Researcher: The target is a DUF6915 domain-containing protein from Pseudomonadota, possibly a single domain of it.

Target sequence: MAHCYYHALSSVRKWGGTVDDYLPLHQWFDQSKAILADPRHRALRHHAEGIFMLETLFGETLVNADGRVVPVRLVGEQHVREDLGSIPSFADWARLITPQSWMLRGNPLDGAEGVTIDMPLPGEAVSSRNEPPVGGAVSTMI

Starting minibinder: SPSARLAAFHFIHAGETKSPSYVESVFFHDIDKLLKNGFISQDYADKMIALLKDPEKNMAEIEKLIEELAKKQ

Structure prediction before any mutation:
Amino acid sequence: MAHCYYHALSSVRKWGGTVDDYLPLHQWFDQSKAILADPRHRALRHHAEGIFMLETLFGETLVNADGRVVPVRLVGEQHVREDLGSIPSFADWARLITPQSWMLRGNPLDGAEGVTIDMPLPGEAVSSRNEPPVGGAVSTMI
Amino acid sequence: SPSARLAAFHFIHAGETKSPSYVESVFFHDIDKLLKNGFISQDYADKMIALLKDPEKNMAEIEKLIEELAKKQ
Repeated sequence: MAHCYYHALSSVRKWGGTVDDYLPLHQWFDQSKAILADPRHRALRHHAEGIFMLETLFGETLVNADGRVVPVRLVGEQHVREDLGSIPSFADWARLITPQSWMLRGNPLDGAEGVTIDMPLPGEAVSSRNEPPVGGAVSTMI
Repeated sequence: SPSARLAAFHFIHAGETKSPSYVESVFFHDIDKLLKNGFISQDYADKMIALLKDPEKNMAEIEKLIEELAKKQ
């Protein structure tokens, strides 16, 4: 709530109008806090594809209390940039997830195209002190 | 505003605080929207998509196509 209010005030500084013109858009981005209470909740909506969803839900433009037409794309970009310092895509977020075996059903991504995938096994990604080393202490990277 | 201006605006502002993958997502999304709304032809969309596979090499051609679209609008 307080965080979304800050974003809405920032929107008023950029484009005029009132907090009520922008607050629902900013609140939408942060609804994923109900799913996960730490900043990783932003993986759901803080990216290009989340901004496209925002445009679908709220329209491509809004008209603020001053009568100014404001692109919803810009409000979405403002929110994500203010939270992250940059604007990623969903792909940027997804590449941070270590692939799991259940993700690969019917899709042989491991090694088939010369792409190294960092497997989700702790002993393979980071050498475990309790497991025998496999040829050394170097983990593979994507 | 014209669809061509929207596409040109997003491309020109690529690379500020926007990741390369963000820029790509926006261009493909906006090209698809323009095609579905009848503002560009399939041939134009196919050309732009092909050029966007290597935008550093194809920048001049991309800019030319954007300018041509803006003039038609």

Modeller: Every structure and outcome here comes from prediction, with no binding measured.

Researcher: What does His10→Tyr + Thr17→Tyr + Ser25→Ile do to the starting binder?

Modeller: It is predicted to diminish binding sharply. In the binder's first helix, Tyr10 reaches target Arg73, but Tyr17 trades threonine's hydrogen bonds with target Arg81 and Ile87 for one with Glu77. In the second helix, Ile25 still touches target Phe52 but cannot hydrogen-bond to Glu49. The binder shifts, and its Lys18 loses a salt bridge to target Glu77.

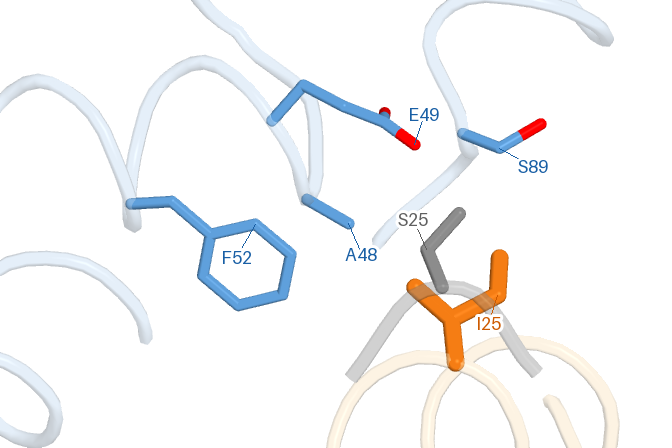
Ser25→Ile near target Glu49 and Phe52, with the old side chain gray, the new one orange and target residues blue. Each close-up shows one of several predicted models, with close polar atoms joined by dashes; some don't hold up in repeat predictions, and the text doesn't count them.

Researcher: And Thr17→Ile + Ser19→Ala + Asp30→Tyr?

Modeller: That is expected to hurt. Ile17 and the loop residue Ala19 only graze the target, giving up hydrogen bonds to its Arg81, Ile87 and Asp92. In the second helix, Tyr30 hydrogen-bonds to target Glu55 but replaces a salt bridge to Arg73 with uncharged contact. The shifted binder gains first-helix contacts, apparently too little compensation.

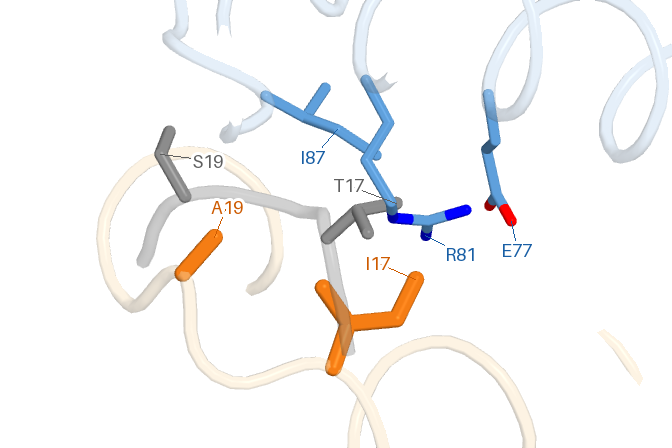
Thr17→Ile and Ser19→Ala near target Glu77, Arg81 and Ile87, with the old binder laid onto the new pose.

Researcher: What about Thr17→Lys + Tyr22→Phe + Lys33→Ser?

Modeller: It is expected to hurt badly, and no reliable placement emerges. In the starting design, second-helix Tyr22 nestles against target Ala48, Ile87 and Pro88 and hydrogen-bonds to Glu77, using a hydroxyl that phenylalanine lacks. Ser33 cannot keep lysine's salt bridge to target Glu60, and Lys17 might repel target Arg81.

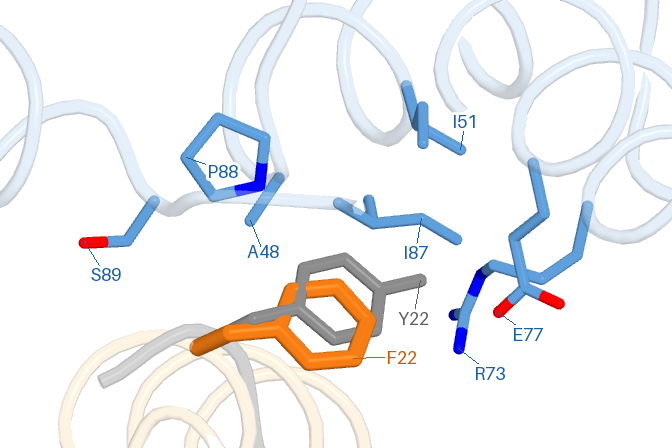
Tyr22→Phe near target Ala48, Glu77 and Ile87, with the variant laid onto the earlier pose.

Researcher: How does His10→Glu + Tyr22→Thr + Ser25→Ile fare?

Modeller: A large loss of binding is predicted, with the binder's position unresolved. His10 has no steady contact to lose. However, Thr22 is probably too short to span target Ala48, Glu77 and Ile87, and Ile25 again removes the hydroxyl serving target Glu49.

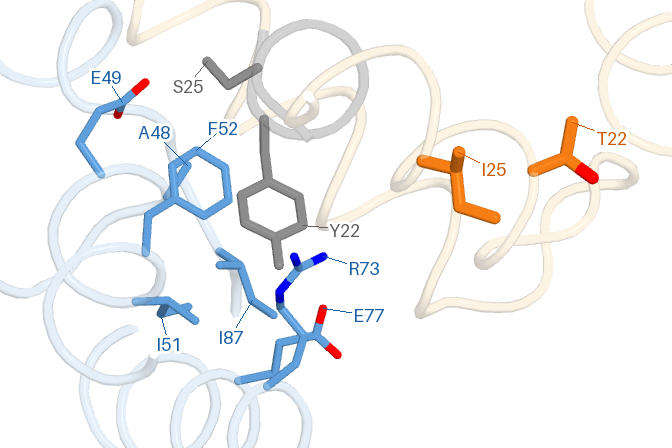
Tyr22→Thr and Ser25→Ile near target Glu49, Phe52 and Glu77, with the variant laid onto the earlier pose.

Researcher: Next is Ser19→Asn + Val26→Ile + Asp30→Trp.

Modeller: This is predicted to diminish binding greatly. The pose is too uncertain to read, but all these changes add bulk at existing contacts: Ser19 with target Ile87 and Asp92, second-helix Val26 with Phe52, and Asp30 with Arg73. Tryptophan also removes the charge that complements that arginine.

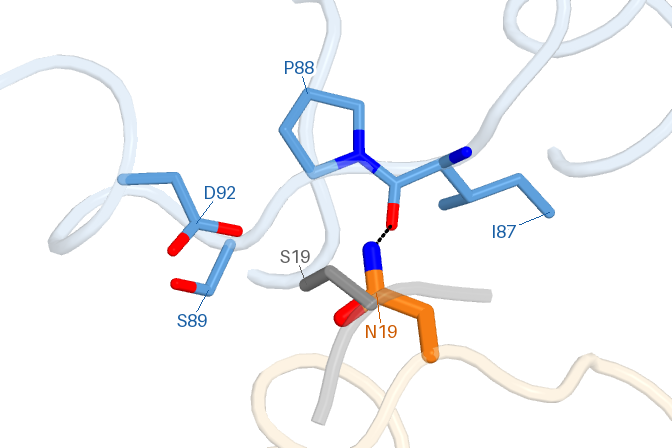
Ser19→Asn beside target Ile87 and Asp92.

Researcher: And Ser19→Gln + Val26→Met + Asp30→Arg?

Modeller: It is expected to hurt severely, with no dependable pose. Arg30 would put positive charge beside target Arg73, turning attraction into likely repulsion. The longer Gln19 and Met26 may also fit poorly near target Ile87 and Phe52.

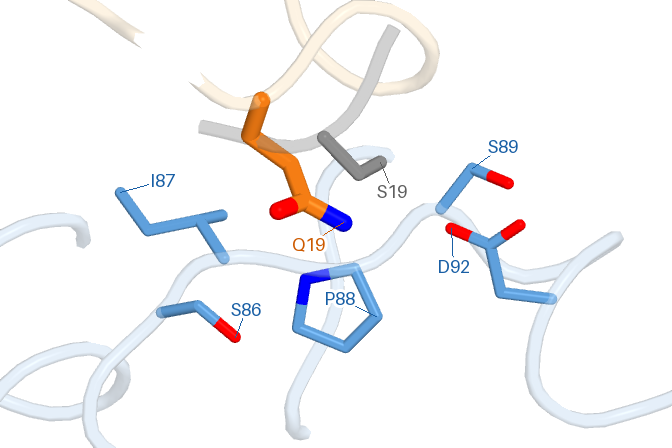
Ser19→Gln beside target Ile87, Ser89 and Asp92.

Researcher: What happens with Tyr22→Phe + Val26→Arg + Asp30→Glu?

Modeller: Predicted binding falls steeply, and the binder finds no convincing position. Glu30 keeps its negative charge, but Phe22 cannot hydrogen-bond to target Glu77. Arg26 also brings a long, charged side chain where valine meets target Phe52, perhaps uncomfortably near Arg73.

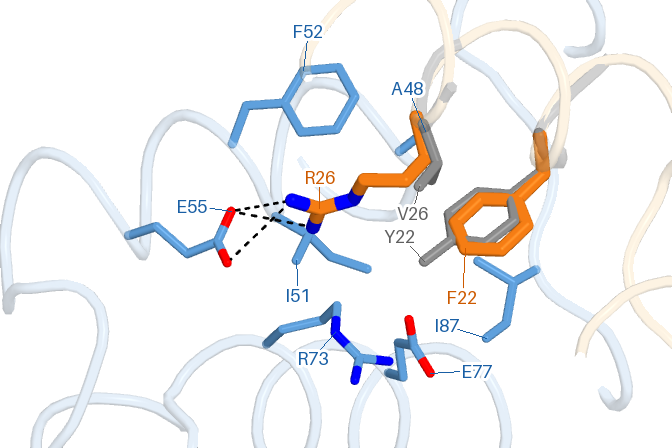
Tyr22→Phe and Val26→Arg near target Phe52, Arg73 and Glu77.

Researcher: What about His29→Tyr + Glu67→Asp + Lys71→Ala?

Modeller: This is predicted to boost binding greatly, and it becomes the template. In the second helix, Tyr29 keeps histidine's contact with target Phe52 and also reaches Arg73. The binder shifts so that its Phe9 and His13 meet target Leu74 and its His10 meets Arg73, though Thr17 loses its hydrogen bonds and Lys18 its salt bridge. Broader first-helix packing may explain the gain. The binder's Asp67 and Ala71, in the fourth helix, make no steady target contact, but an indirect contribution remains possible.

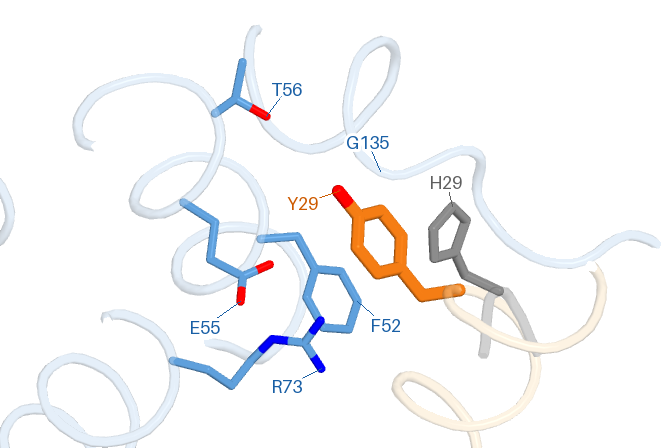
His29→Tyr near target Phe52 and Arg73, with the old binder laid onto the new pose.

Researcher: On that template, what does Phe9→Leu + Glu24→Lys + Lys53→Glu do?

Modeller: Predicted binding is about unchanged, so the template stays. Leu9 loses the ring's contact with target Leu74, while binder His10 gains one with Pro71. Binder positions 24 and 53, in the second and third helices, have no steady target contact with either charge. Phe9 therefore looks dispensable here.

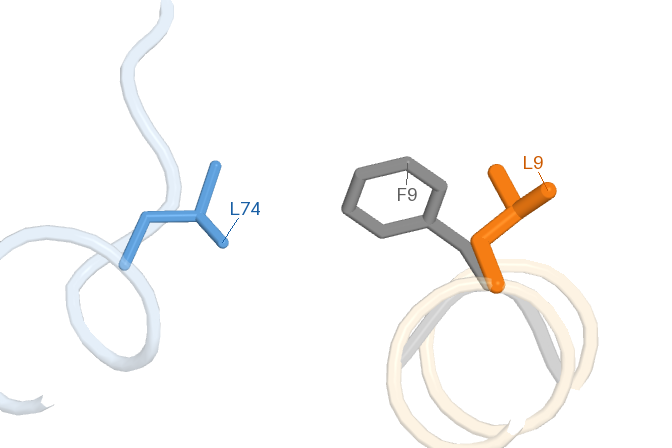
Phe9→Leu beside target Leu74.

Researcher: And Tyr22→Leu + Tyr29→Thr + Lys33→Phe?

Modeller: That is expected to hurt considerably, leaving the pose uncertain. Leu22 lacks the ring and hydroxyl that engage target Ala48, Ile51, Glu77 and Ile87. Thr29 removes the ring against target Phe52 and Arg73, and Phe33 has no charge to offer Glu60.

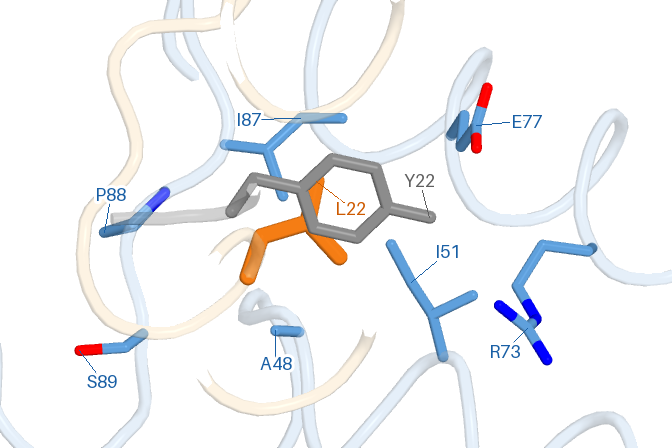
Tyr22→Leu near target Ile51, Glu77 and Ile87, with the variant laid onto the earlier pose.

Researcher: How about Glu24→Ile + Val26→Ala + Lys33→Met?

Modeller: It is predicted to diminish binding substantially, and the binder shifts. Met33 resembles lysine in shape but is uncharged, and the salt bridge to target Glu60 disappears. Ala26 still touches target Phe52, though presumably filling less space. Position 24 remains without a steady contact.

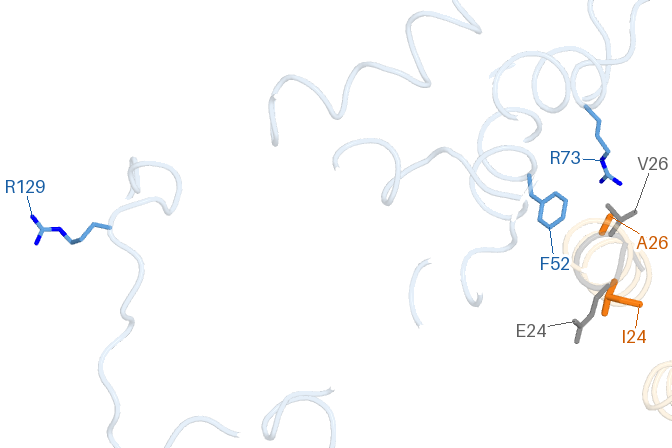
Val26→Ala and Glu24→Ile, shown with target Phe52 and Arg73.

Researcher: Then Val26→Ala + Tyr29→Gln + Asp54→Tyr?

Modeller: Expect it to hurt a great deal. Ala26 and Gln29 both touch target Phe52, but position 29 no longer reaches Arg73, and the loop residue Tyr54 finds no steady partner. The binder moves, gaining a salt bridge from its Arg5 to target Glu60 while Phe9, His10 and His13 release target Leu74 and Arg73. Smaller side chains around Phe52 may support the template's orientation less well.

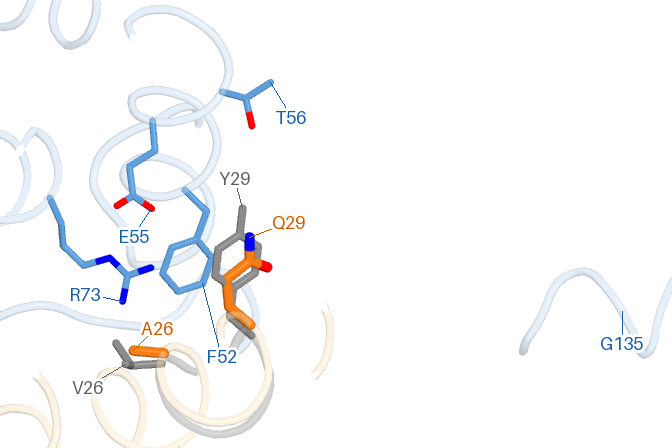
Tyr29→Gln and Val26→Ala near target Phe52 and Arg73.

Researcher: What comes of Phe9→Met + Asp30→His + Glu56→Asp?

Modeller: This is expected to hurt. His30 reduces the salt bridge with target Arg73 to a hydrogen bond, and binder Lys33 loses its bridge to Glu60. Met9 lets go of target Leu74, binder His13 gains contact with Glu77, and loop position 56 stays uninvolved. Since losing Phe9 is tolerated in the Leu9 variant, the missing charge pairs are the likelier cause.

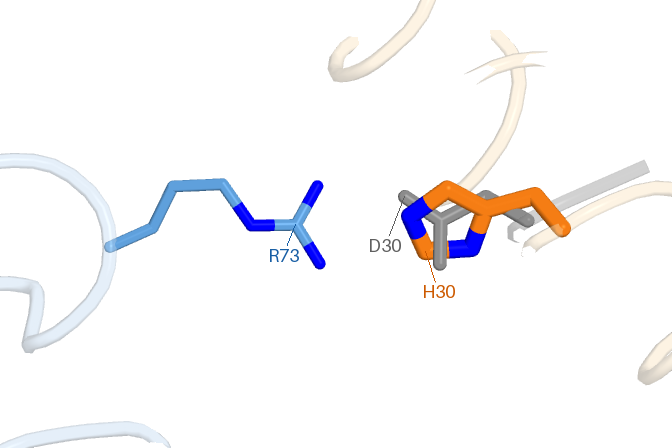
Asp30→His beside target Arg73.

Researcher: And Ser19→Ala + Ser25→Arg + Tyr29→His?

Modeller: It is expected to help, and becomes the new template. Arg25 turns serine's hydrogen bond with target Glu49 into a salt bridge, while its long chain lies along Ala48, Phe52 and Ser89. Ala19 stays against target Ile87 without the hydrogen bond. The restored His29 keeps target Phe52 but loses Arg73, and binder His10 gains Pro71. Arg25 is the plausible driver, though it is not isolated. The first helix stays engaged, so that arrangement does not require Tyr29 here.

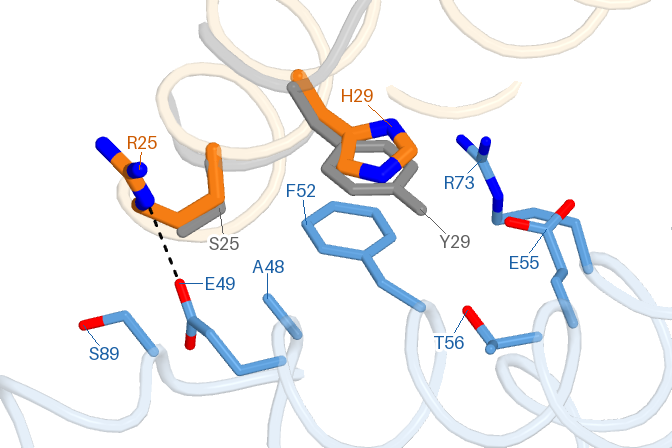
Ser25→Arg and Tyr29→His near target Ala48, Glu49 and Phe52.

Researcher: From there, what about Leu6→His + Tyr22→Gln + Arg25→Glu?

Modeller: Binding is predicted to diminish drastically, with no trustworthy pose. Glu25 would face target Glu49 with like charge. Gln22 can hydrogen-bond but lacks tyrosine's broad ring, and His6 puts a polar group where first-helix leucine rests against target Pro71.

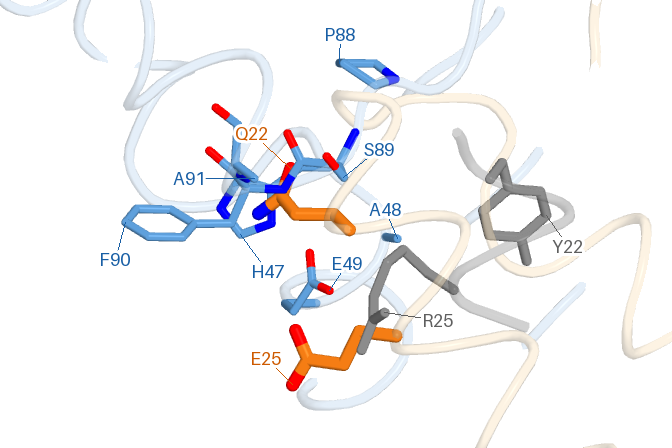
Tyr22→Gln and Arg25→Glu near target Ala48 and Glu49, with the variant laid onto the earlier pose.

Researcher: How does His10→Ala + Tyr22→Ile + Val26→His do?

Modeller: It is expected to hurt heavily, and the placement is unreliable. Ala10 removes the ring touching target Pro71 and Arg73, Ile22 cannot hydrogen-bond to Glu77, and His26 is larger and more polar than the valine against Phe52. Any of these could contribute.

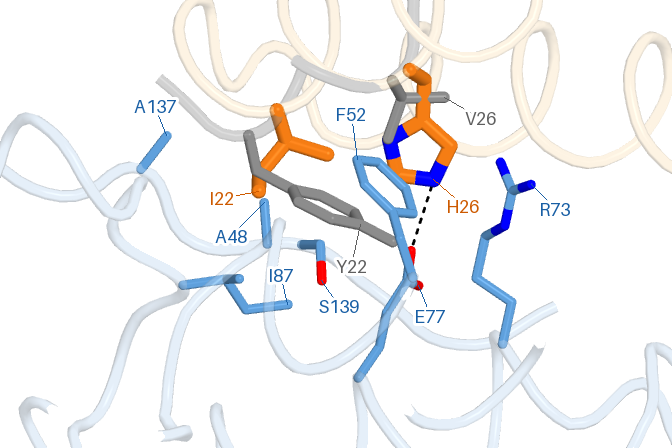
Tyr22→Ile and Val26→His near target Phe52, Glu77 and Ile87.

Researcher: And Leu6→Met + Thr17→Ile + Tyr22→Phe?

Modeller: These are predicted to diminish binding sharply. In a shifted pose, Phe22 still touches target Ala48, Glu77 and Ile87, but loses Ile51 and the hydrogen bond to Glu77. Met6 leaves target Pro71 and only brushes Thr61, while Ile17 skims Glu77 and Arg81. Binder His10 also loses Pro71. Tyrosine's hydroxyl may help fix the orientation, but the loosened first helix could matter too.

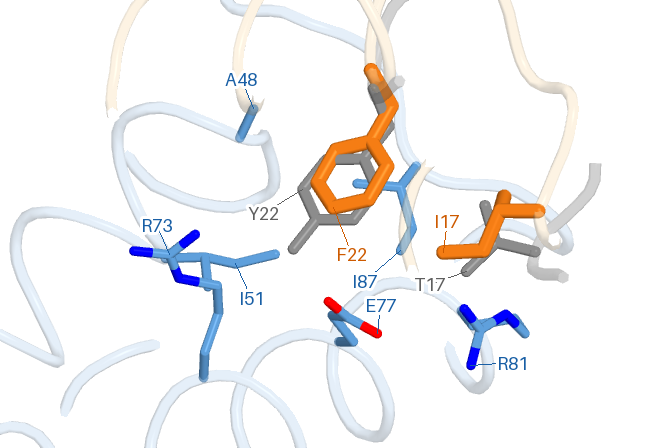
Tyr22→Phe and Thr17→Ile near target Ile51, Glu77 and Arg81.

Researcher: What about Phe9→Ile + Ser21→Arg + Arg25→Phe?

Modeller: The variant is expected to hurt greatly. Phe25 covers target Ala48, Glu49 and Phe52 but forms no salt bridge. In the second helix, Arg21 replaces a hydrogen bond to target Asp92 with a salt bridge, yet sits near the like-charged Arg95. Ile9 loses target Leu74, and binder Ser3 and Lys33 lose their polar links to Glu60. New contacts from binder Leu6 and Thr17 apparently cannot compensate.

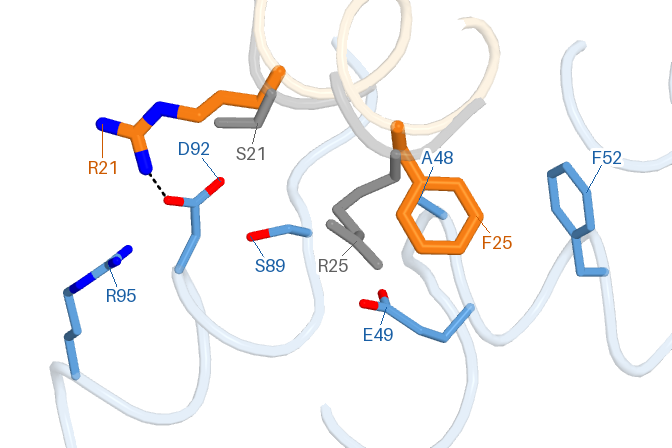
Arg25→Phe and Ser21→Arg near target Glu49, Phe52, Asp92 and Arg95.

Researcher: And His13→Tyr + Ala19→Arg + Arg25→Met?

Modeller: A large drop in binding is predicted. First-helix Tyr13 keeps target Leu74 but moves its hydrogen bond from Glu77 to Arg81. Arg19 leaves target Ile87 for Pro88 and a salt bridge with Asp92. Met25 preserves packing against target Ala48 and Phe52 without the charge for Glu49. Binder His10 and Tyr22 also lose target Pro71 and Ile51, respectively. As with Phe25, packing alone seems a poor substitute for arginine.

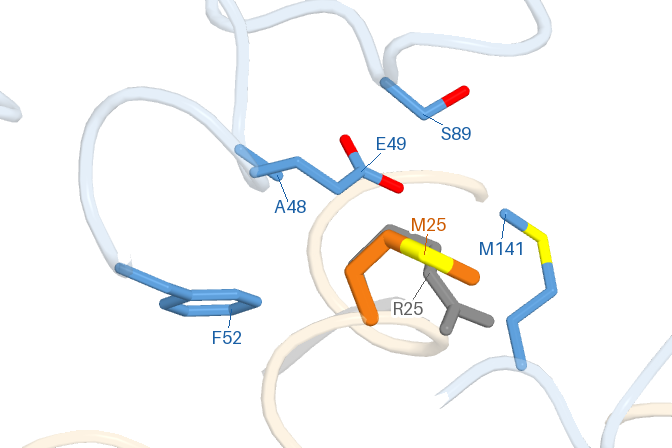
Arg25→Met near target Ala48, Glu49 and Phe52.

Researcher: Which design comes out best overall?

Modeller: The template carrying Ser19→Ala + Ser25→Arg + Glu67→Asp + Lys71→Ala, with position 29 back to histidine. Its modelled interface is confident, and it is predicted to bind far better than the start.

Final sequence: SPSARLAAFHFIHAGETKAPSYVERVFFHDIDKLLKNGFISQDYADKMIALLKDPEKNMAEIEKLIDELAAKQ

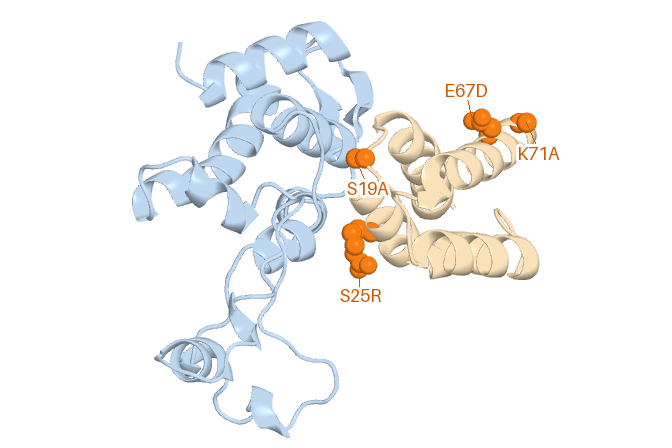
The final complex, with the target pale blue, the binder pale orange and side chains that differ from the start as orange spheres.

Researcher: So what does this target want from a binder?

Modeller: The predictions favor a second helix that combines close packing with matched charges. Binder Tyr22 supplies a ring for target Ala48, Ile51 and Ile87 and a hydroxyl for Glu77. Compact Val26 and a ring at 29, histidine or tyrosine, meet target Phe52. Around them, binder Arg25 pairs with target Glu49, Asp30 with Arg73, and Lys33 with Glu60.

They also favor a first helix lying against the target, with binder Leu6 and His10 at Pro71, His13 at Leu74 and Glu77, and Thr17 at Arg81. Small residues suit binder positions 19 and 21, beside target Ile87 and Asp92.

The predictions disfavor replacing Tyr22, resizing Val26, crowding position 19, and removing or reversing the paired charges. Every variant combines changes, so these preferences are inferred from patterns and are not isolated effects.